# Shaping a nanobody against a DUF3168 protein

The target is a DUF3168 domain-containing protein: MEKDLQDRLRAAHSDILGEVHGRPAVDWNERKGNERSAFPAIVLTTVSPGREYVQGGTDALKQPRIRAEIFDLTPLSVKAMKRAVIEELESTARQGATQFSRSRLAFERDTDPEDLPGGLKVFRTILDFFVPHSPA

The starting nanobody, numbered sequentially like the target, is: QVQLVETGGGLVQPGGSLKLSCAASGSLSTLLAVGWYRQAPGKQRELVATMLINGGTYSEDSVKGRFTISRDNAKNTVYLQMNSLKPEDTAVYYCNARSFSGGFKVYWGQGTQVTVSS

This is the structural model for those sequences.
């Protein structure tokens, strides 16, 4: 699922969520790249693995809570990426070995910018989704 | 998870030079910022110099022209070259990093003492 979610987002809205200097904008757990390719960035983490324990089984439907943290150097770029991520995840999709149902936005917060030395500001938004999926 | 280890501190005469090193366990090129802070006895910790992820650098006015920050990505090391040292530069110098991982995280080294004295 994780690889397929990453690949889905990397392919979606490629004018906004695609590559920066030959490096995709979307990574799991930590931003990868270099000083030329670090922004824009979307970092995915699993907040909760979403296993539902029910009578008779645990594996029929998985619905992890996935956090997407969106970073860039302008608030307009962060807003555009937020819109693109929401539009993509609130649709159904088949990507690789995974069938994705419509994700549900569980949390959304634009945080205060991170002020770095030298007057550089990094803008950040946090989106949490429940991401229901099954084998394709 | 980034771990930072500083080396290169010591005792030096006024007008002398030292080069501090900060070895990082993670890649420096993926950090938002990496740099140096210092804390003199009885004072608050203050920024000295930083290197930003976009390649830009910033130095506090009191050290501009005397201190130079640089990095070696192959060695995962950031350096602070300190020239024309003055007694007021006496402090514990800390390496600091800021990263994306799990949000904006801040990492500190344990510090290295720099003493500028006759």
């Amino acid at each position: 699922m994780e690889k397929d979610l990453q690949d889905r987002l990397r392919a979606a809205h490629s004018d906004i969520l695609g590559e920066v200097h030959g490096r995709p904008a979307v990574d799991w757990n930590e931003r990868k790249g270099n000083e030329r390719s670090a922004f824009p960035a979307i970092v995915l983490t699993t907040v909760s693995p979403g296993r539902e324990y029910v009578q008779g089984g645990t594996d029929a439907l998985k619905q992890p809570r996935i956090r997407a943290e969106i970073f860039d150097l302008t608030p307009l770029s962060v807003k555009a990426m937020k819109r693109a991520v929401i539009e993509e995840l609130e649709s159904t999709a088949r990507q690789g070995a995974t069938q994705f149902s419509r994700s549900r936005l569980a949390f959304e917060r634009d945080t205060d910018p991170e002020d770095l030395p030298g007057g550089l500001k990094v803008f950040r938004t946090i989106l949490d989704f429940f991401v229901p999926h099954s084998p394709a | 998870q980034v771990q930072l280890v500083e080396t290169g501190g010591g005792l030096v005469q006024p007008g002398g030079s030292l080069k501090l090193s900060c070895a990082a366990s993670g890649s420096l090129s993926t950090l938002l910022a990496v740099g140096w802070y210092r804390q003199a006895p009885g004072k608050q910790r203050e920024l000295v110099a930083t290197m930003l992820i976009n390649g830009g650098t910033y130095s506090e006015d009191s050290v501009k022209g005397r201190f130079t920050i640089s990095r070696d990505n192959a060695k995962n090391t950031v350096y602070l070259q300190m020239n024309s040292l003055k007694p007021e530069d006496t402090a514990v110098y800390y390496c600091n990093a800021r990263s994306f991982s799990g949000g904006f995280k801040v990492y500190w080294g344990q510090g290295t003492q720099v003493t500028v004295s006759s």

All structures and binding changes here are computer predictions, not experimental observations.

## CDR2 and its neighboring loops

What does L52K+N54S do in the binder's CDR2 loop? The starting design has no reliable placement on the target, so neither old residue has known contacts. The pair is computed to be unfavorable. Placement stays uncertain, leaving no structural explanation, and the start remains the running best.

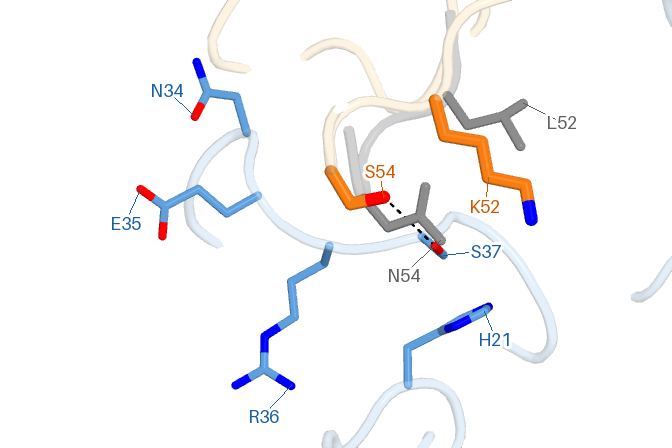
L52K+N54S near target N34, E35 and R36, with the old binder laid onto the new pose, old side chains in gray, new ones in orange and target residues in blue. These views use one predicted model apiece and draw its polar contacts as dashes; the text counts only contacts that most of the models share.

How about Y58I+S101E, which removes a ring from CDR2 and adds an acid to CDR3? Again, the old contacts are unknown. This design is expected to be a weaker binder than the start and is dropped. It has no dependable pose to show why.

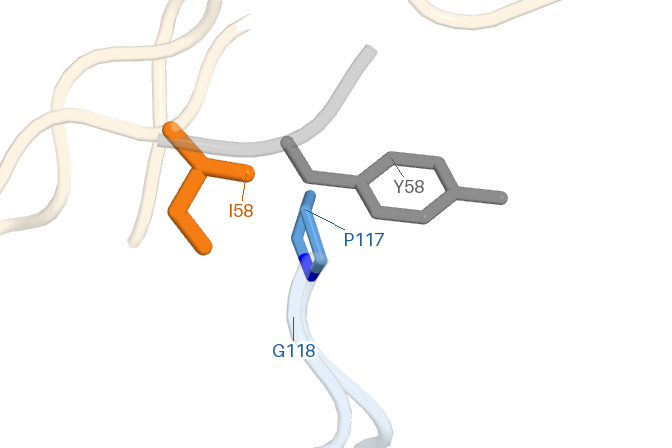
Y58I with target P117 and G118.

What happens with T30S+A33F+V106A, across CDR1 and CDR3? None of the old residues has an assignable partner. The combination is expected to enhance affinity greatly and becomes the running best.

A defined pose now emerges. Binder F33 rests against target E35, A38, F39 and L116, with a backbone hydrogen bond to E35. Binder S30 only grazes target K32 and G33, and binder A106 makes no lasting contact. The new ring plausibly supplies a hydrophobic anchor, though the three changes share the credit.

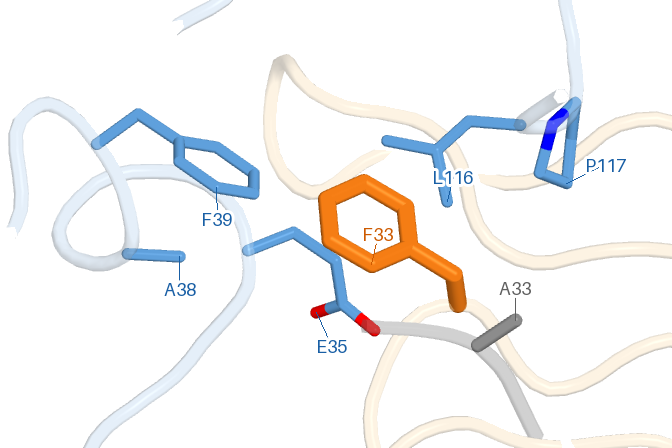
A33F among target E35, A38, F39, L116 and P117.

## Around target F39 and L116

Can the binder take I53K+R98M? Its I53 lies against target L73 and L120 and shares a backbone hydrogen bond with R36. Its R98 forms a salt bridge with target E114, hydrogen-bonds to the D115 backbone and touches L116. The result is computed to be strongly unfavorable, and the pose becomes uncertain. Lysine probably fits poorly between leucines, while methionine cannot replace arginine's polar bonds.

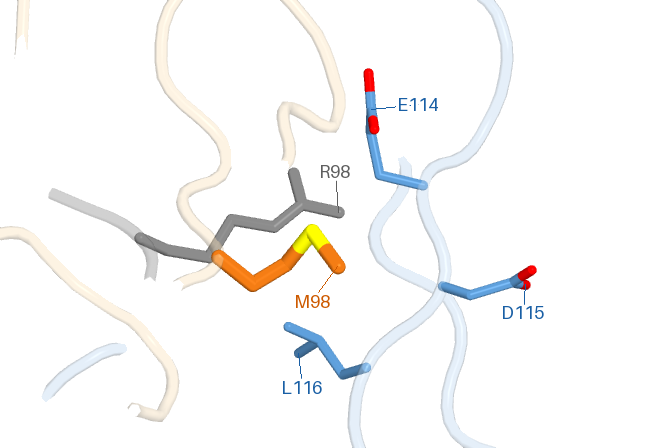
R98M laid onto the earlier design's pose, beside target E114, D115 and L116.

What about smaller side chains, with I53T+F100V? Binder I53 meets those target leucines, while binder F100 spans target R31, F39, A41, V43 and F71. A much weaker binder is expected, with no clear placement. Both changes remove nonpolar surface, which likely leaves these patches poorly covered.

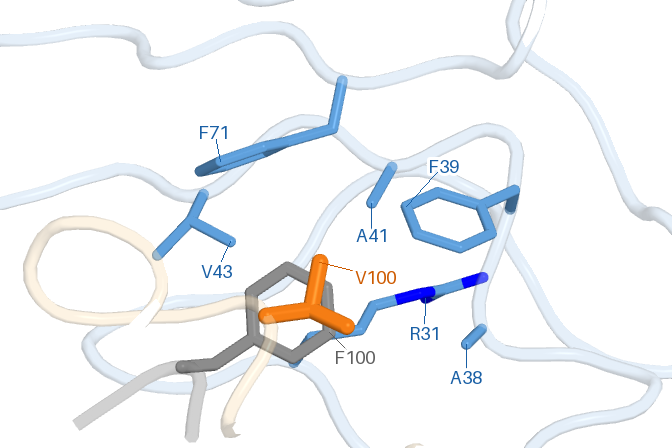
F100V with target R31, F39, A41, V43 and F71.

How does L32I+V34T+G103L fare? Binder L32 leans on target N34, binder V34 brushes target E35, and binder G103 skims target E69, F71 and R124. The set is expected to reduce affinity sharply. No trustworthy pose remains, so the cause is unclear, although replacing a flexible glycine with leucine could crowd or reshape CDR3.

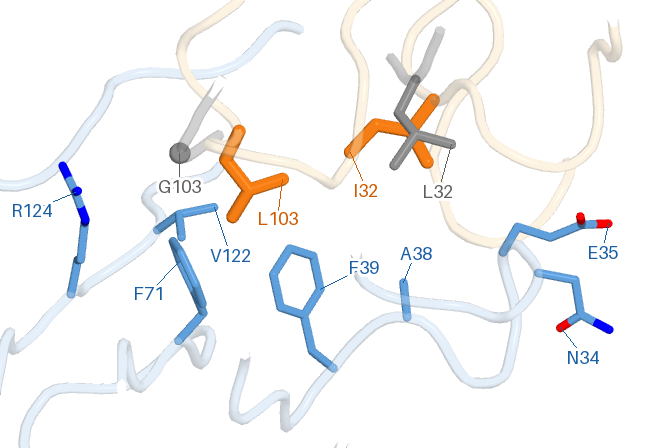
L32I+G103L with target N34, E35, F71 and R124.

Does S30N+N54I matter, given how lightly the old residues touch? Binder S30 just reaches target K32 and G33, and binder N54 just reaches target R36. The pair is computed to be highly unfavorable, and the binder loses its defined position. Such faint contacts do not explain so large an effect.

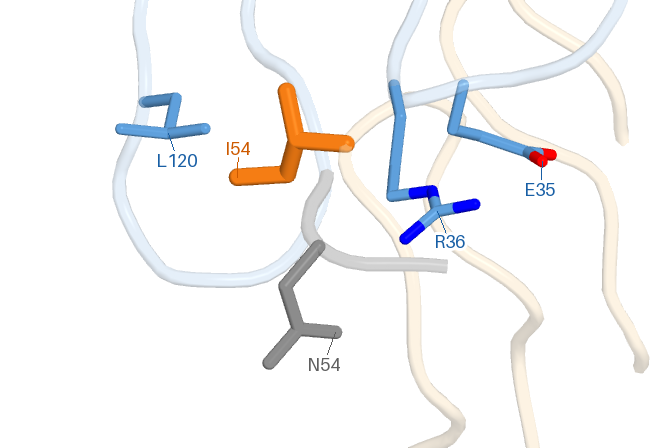
N54I laid onto the earlier design's pose, near target E35, R36 and L120.

What follows from G55S+F100L? Binder G55 grazes target R36, and binder F100 covers the patch around target F39 and F71. This design is expected to be a far weaker binder, and its pose is unresolved. Leucine is hydrophobic but may lack the flat face these rings suit; losing glycine's backbone freedom could also contribute.

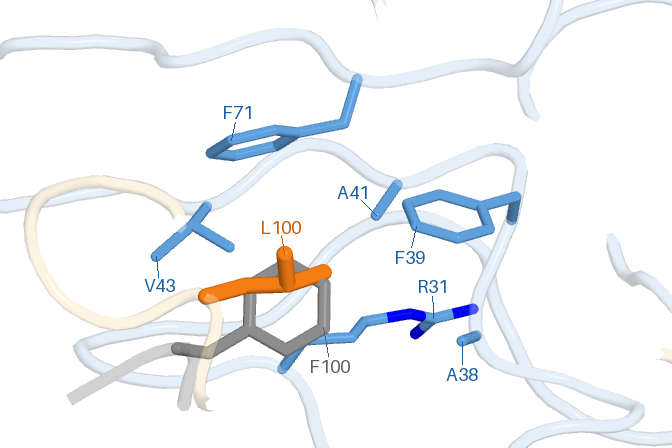
F100L with target R31, F39, V43 and F71.

How does I53K+R98Q compare with the running best? The old isoleucine contacts target L73 and L120, and the old arginine engages target E114, D115 and L116. A large reduction in affinity is expected, with no reliable pose. Glutamine can hydrogen-bond but carries no charge. Since I53K accompanies both this change and R98M, the lysine alone could account for both results.

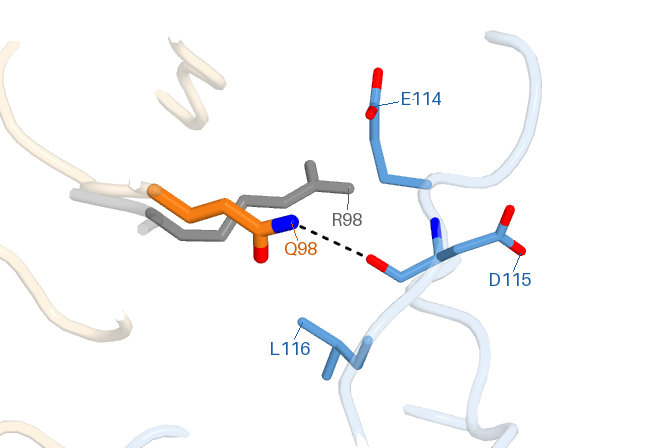
R98Q beside target E114, D115 and L116.

What do an added acid and hydroxyl do in G55D+F104Y? Binder G55 lightly meets target R36, while binder F104 nestles against target F39, F71, L116 and V122. The changes are computed to be very unfavorable, and no new contacts can be trusted. Burying a hydroxyl among nonpolar groups may be costly, as may replacing glycine. The running best still carries only T30S+A33F+V106A.

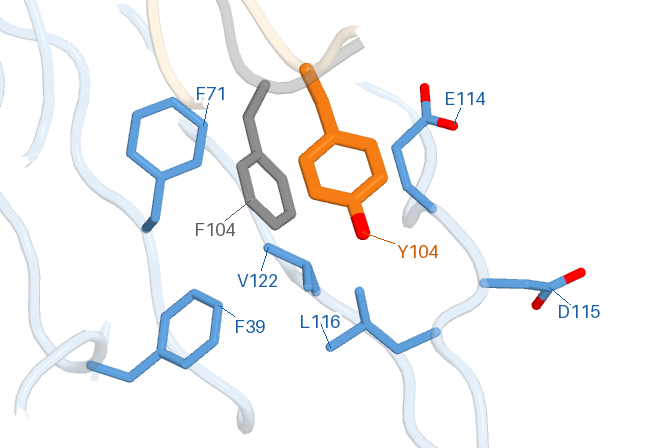
F104Y with target F39, F71, L116 and V122.

## The rim and the CDR3 face

What does Y58I+S101E do on this running best? Binder Y58 has no persistent partner, and binder S101 brushes target E30. This time the pair is expected to enhance affinity, and it is carried forward.

The contacts do not readily explain why. Binder I58 still lacks a partner, and binder E101 sits near the like charge of target E30. Binder L52 gains contact with target P117, but the binder loses R98's salt bridge, F100's contact with target V43 and F104's with target L116. The same pair is unfavorable in the starting design, so its effect depends on the surrounding sequence.

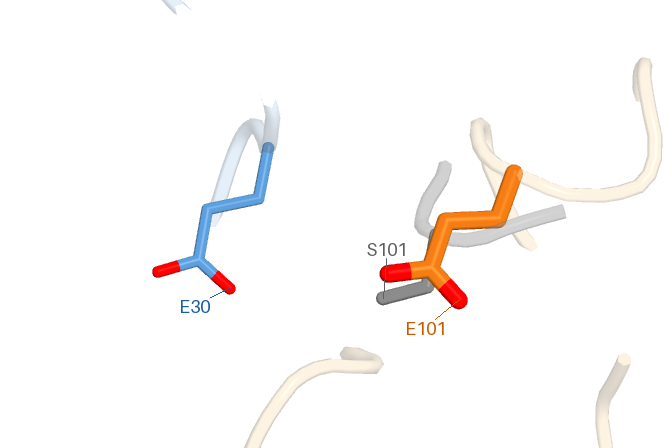
S101E beside target E30.

Where does L28Y+L32N+F104M lead? Binder L28 has no regular contact, binder L32 touches target N34, and binder F104 lies against target F39, F71 and V122. The expectation is a much weaker binder. Its placement is uncertain, perhaps because flexible methionine replaces a ring poorly and asparagine offers less packing surface than leucine.

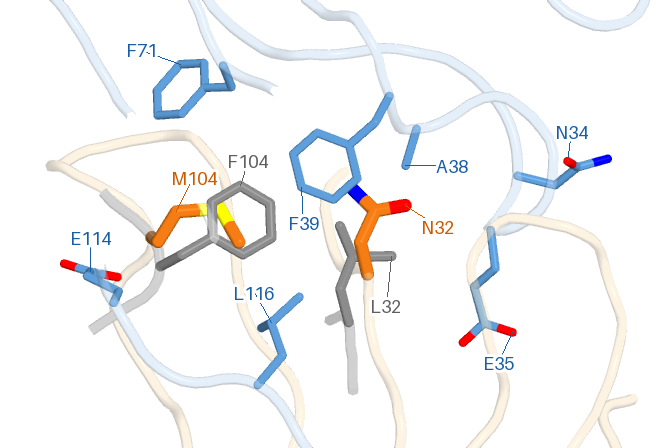
F104M+L32N with target N34, E35, F39 and F71.

Is there room for L32M+G55S? The old leucine rests on target N34, and the glycine skims target R36. This pair is computed to be strongly unfavorable.

Binder M32 now reaches target A38 and F39, and binder S55 grazes target E35. Despite gains elsewhere, including the restored salt bridge to target E114, binder F33 loses its hold on target E35 and P117. Methionine may be intruding on the space that ring uses.

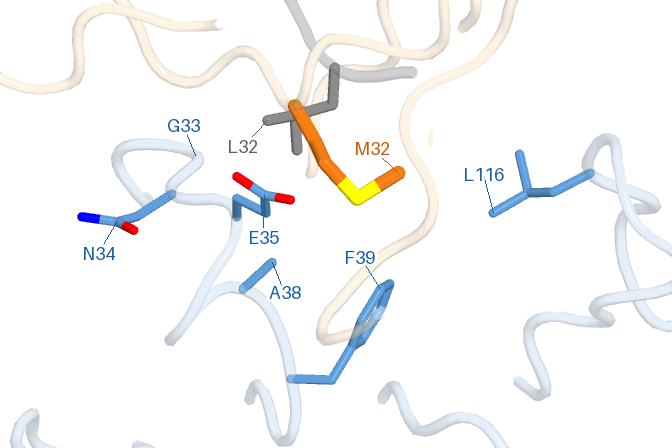
L32M with target N34, E35, A38 and F39.

What if ring and charge trade places in L28H+R98F+F104K? Binder L28 lacks a steady partner, binder R98 engages target D115 and L116, and binder F104 meets target F39, F71 and V122. The changes are expected to reduce affinity and are not kept.

Binder H28 touches target E30, binder F98 covers target F39, F71 and L116, and binder K104 scarcely reaches target E114. The new ring may partly substitute for the old one, but the hydrogen bond to target D115 is gone, as is binder L52's contact with target P117.

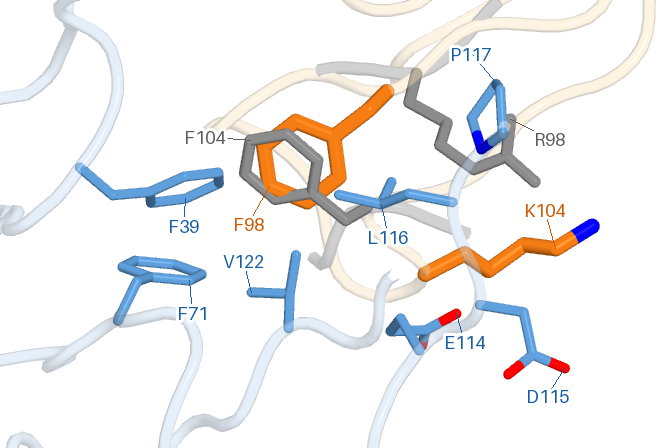
R98F+F104K with target F39, F71, E114, L116 and V122.

## Along the target loop from R31 to R36

What comes of T50M+G55S? Binder T50 sits against target P117, and binder G55 brushes target R36. The design is expected to be a weaker binder, so the running best stands.

Binder M50 keeps the proline contact, and binder S55 gains a backbone hydrogen bond with target E35. However, binder L52 and K105 lose target P117 and E114, respectively. The added bond may not repay that lost packing.

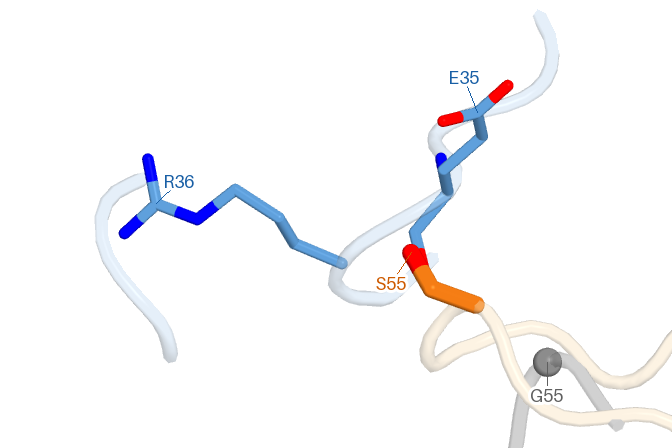
G55S near target E35 and R36.

How do aromatic side chains behave in CDR1, with S30W+L32Y? Binder S30 lightly touches target R31, K32 and G33, while binder L32 contacts target N34. The pair is computed to be favorable and joins the running best.

Binder W30 lies on target K32 and G33 and hydrogen-bonds to the G33 backbone. Binder Y32 covers target G33, N34, E35 and A38 and hydrogen-bonds to the backbones of R31 and G33. Elsewhere, binder F100 regains target V43, while binder R71 loses a salt bridge to target E35. Rings bearing polar groups probably suit this loop because they can both cover it and bond to its exposed backbone.

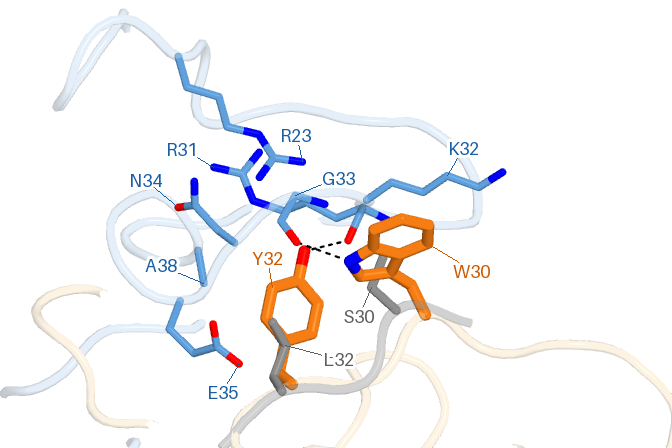
S30W+L32Y with target R31, K32, G33, N34, E35 and A38.

## The whole interface

The best design overall carries T30W+L32Y+A33F+Y58I+S101E+V106A. It has a confidently modelled interface and is expected to be a far stronger binder than the start.

Its sequence is: QVQLVETGGGLVQPGGSLKLSCAASGSLSWLYFVGWYRQAPGKQRELVATMLINGGTISEDSVKGRFTISRDNAKNTVYLQMNSLKPEDTAVYYCNARSFEGGFKAYWGQGTQVTVSS

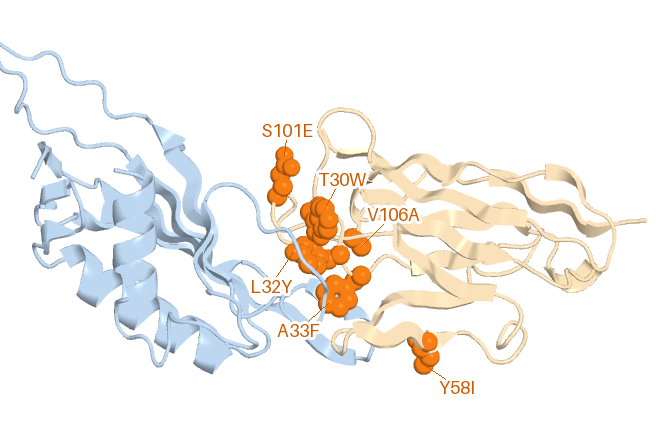
The final complex, with the target in pale blue, the binder in pale orange and side chains that differ from the start as orange spheres.

The predictions favor aromatic cover around target F39. Binder F33 takes the side toward target L116 and P117, while binder F100 and F104 take the side toward target F71. Along the target's R31 to E35 stretch, they favor rings that also donate hydrogen bonds, as binder W30 and Y32 do.

In support, the favored design keeps hydrophobic I53 against target L73 and L120, its own T50 and L52 against target P117, and its R98 bonded to the backbone of target D115. Binder I58 and E101 help as a pair in this setting, for no evident structural reason.

The predictions argue against shrinking binder F100, replacing F104 or R98, making I53 polar or charged, or giving G55 a side chain. Designs with isoleucine, asparagine or methionine at binder position 32 also fare poorly. Because every change comes with at least one other, these preferences for individual positions remain inferences.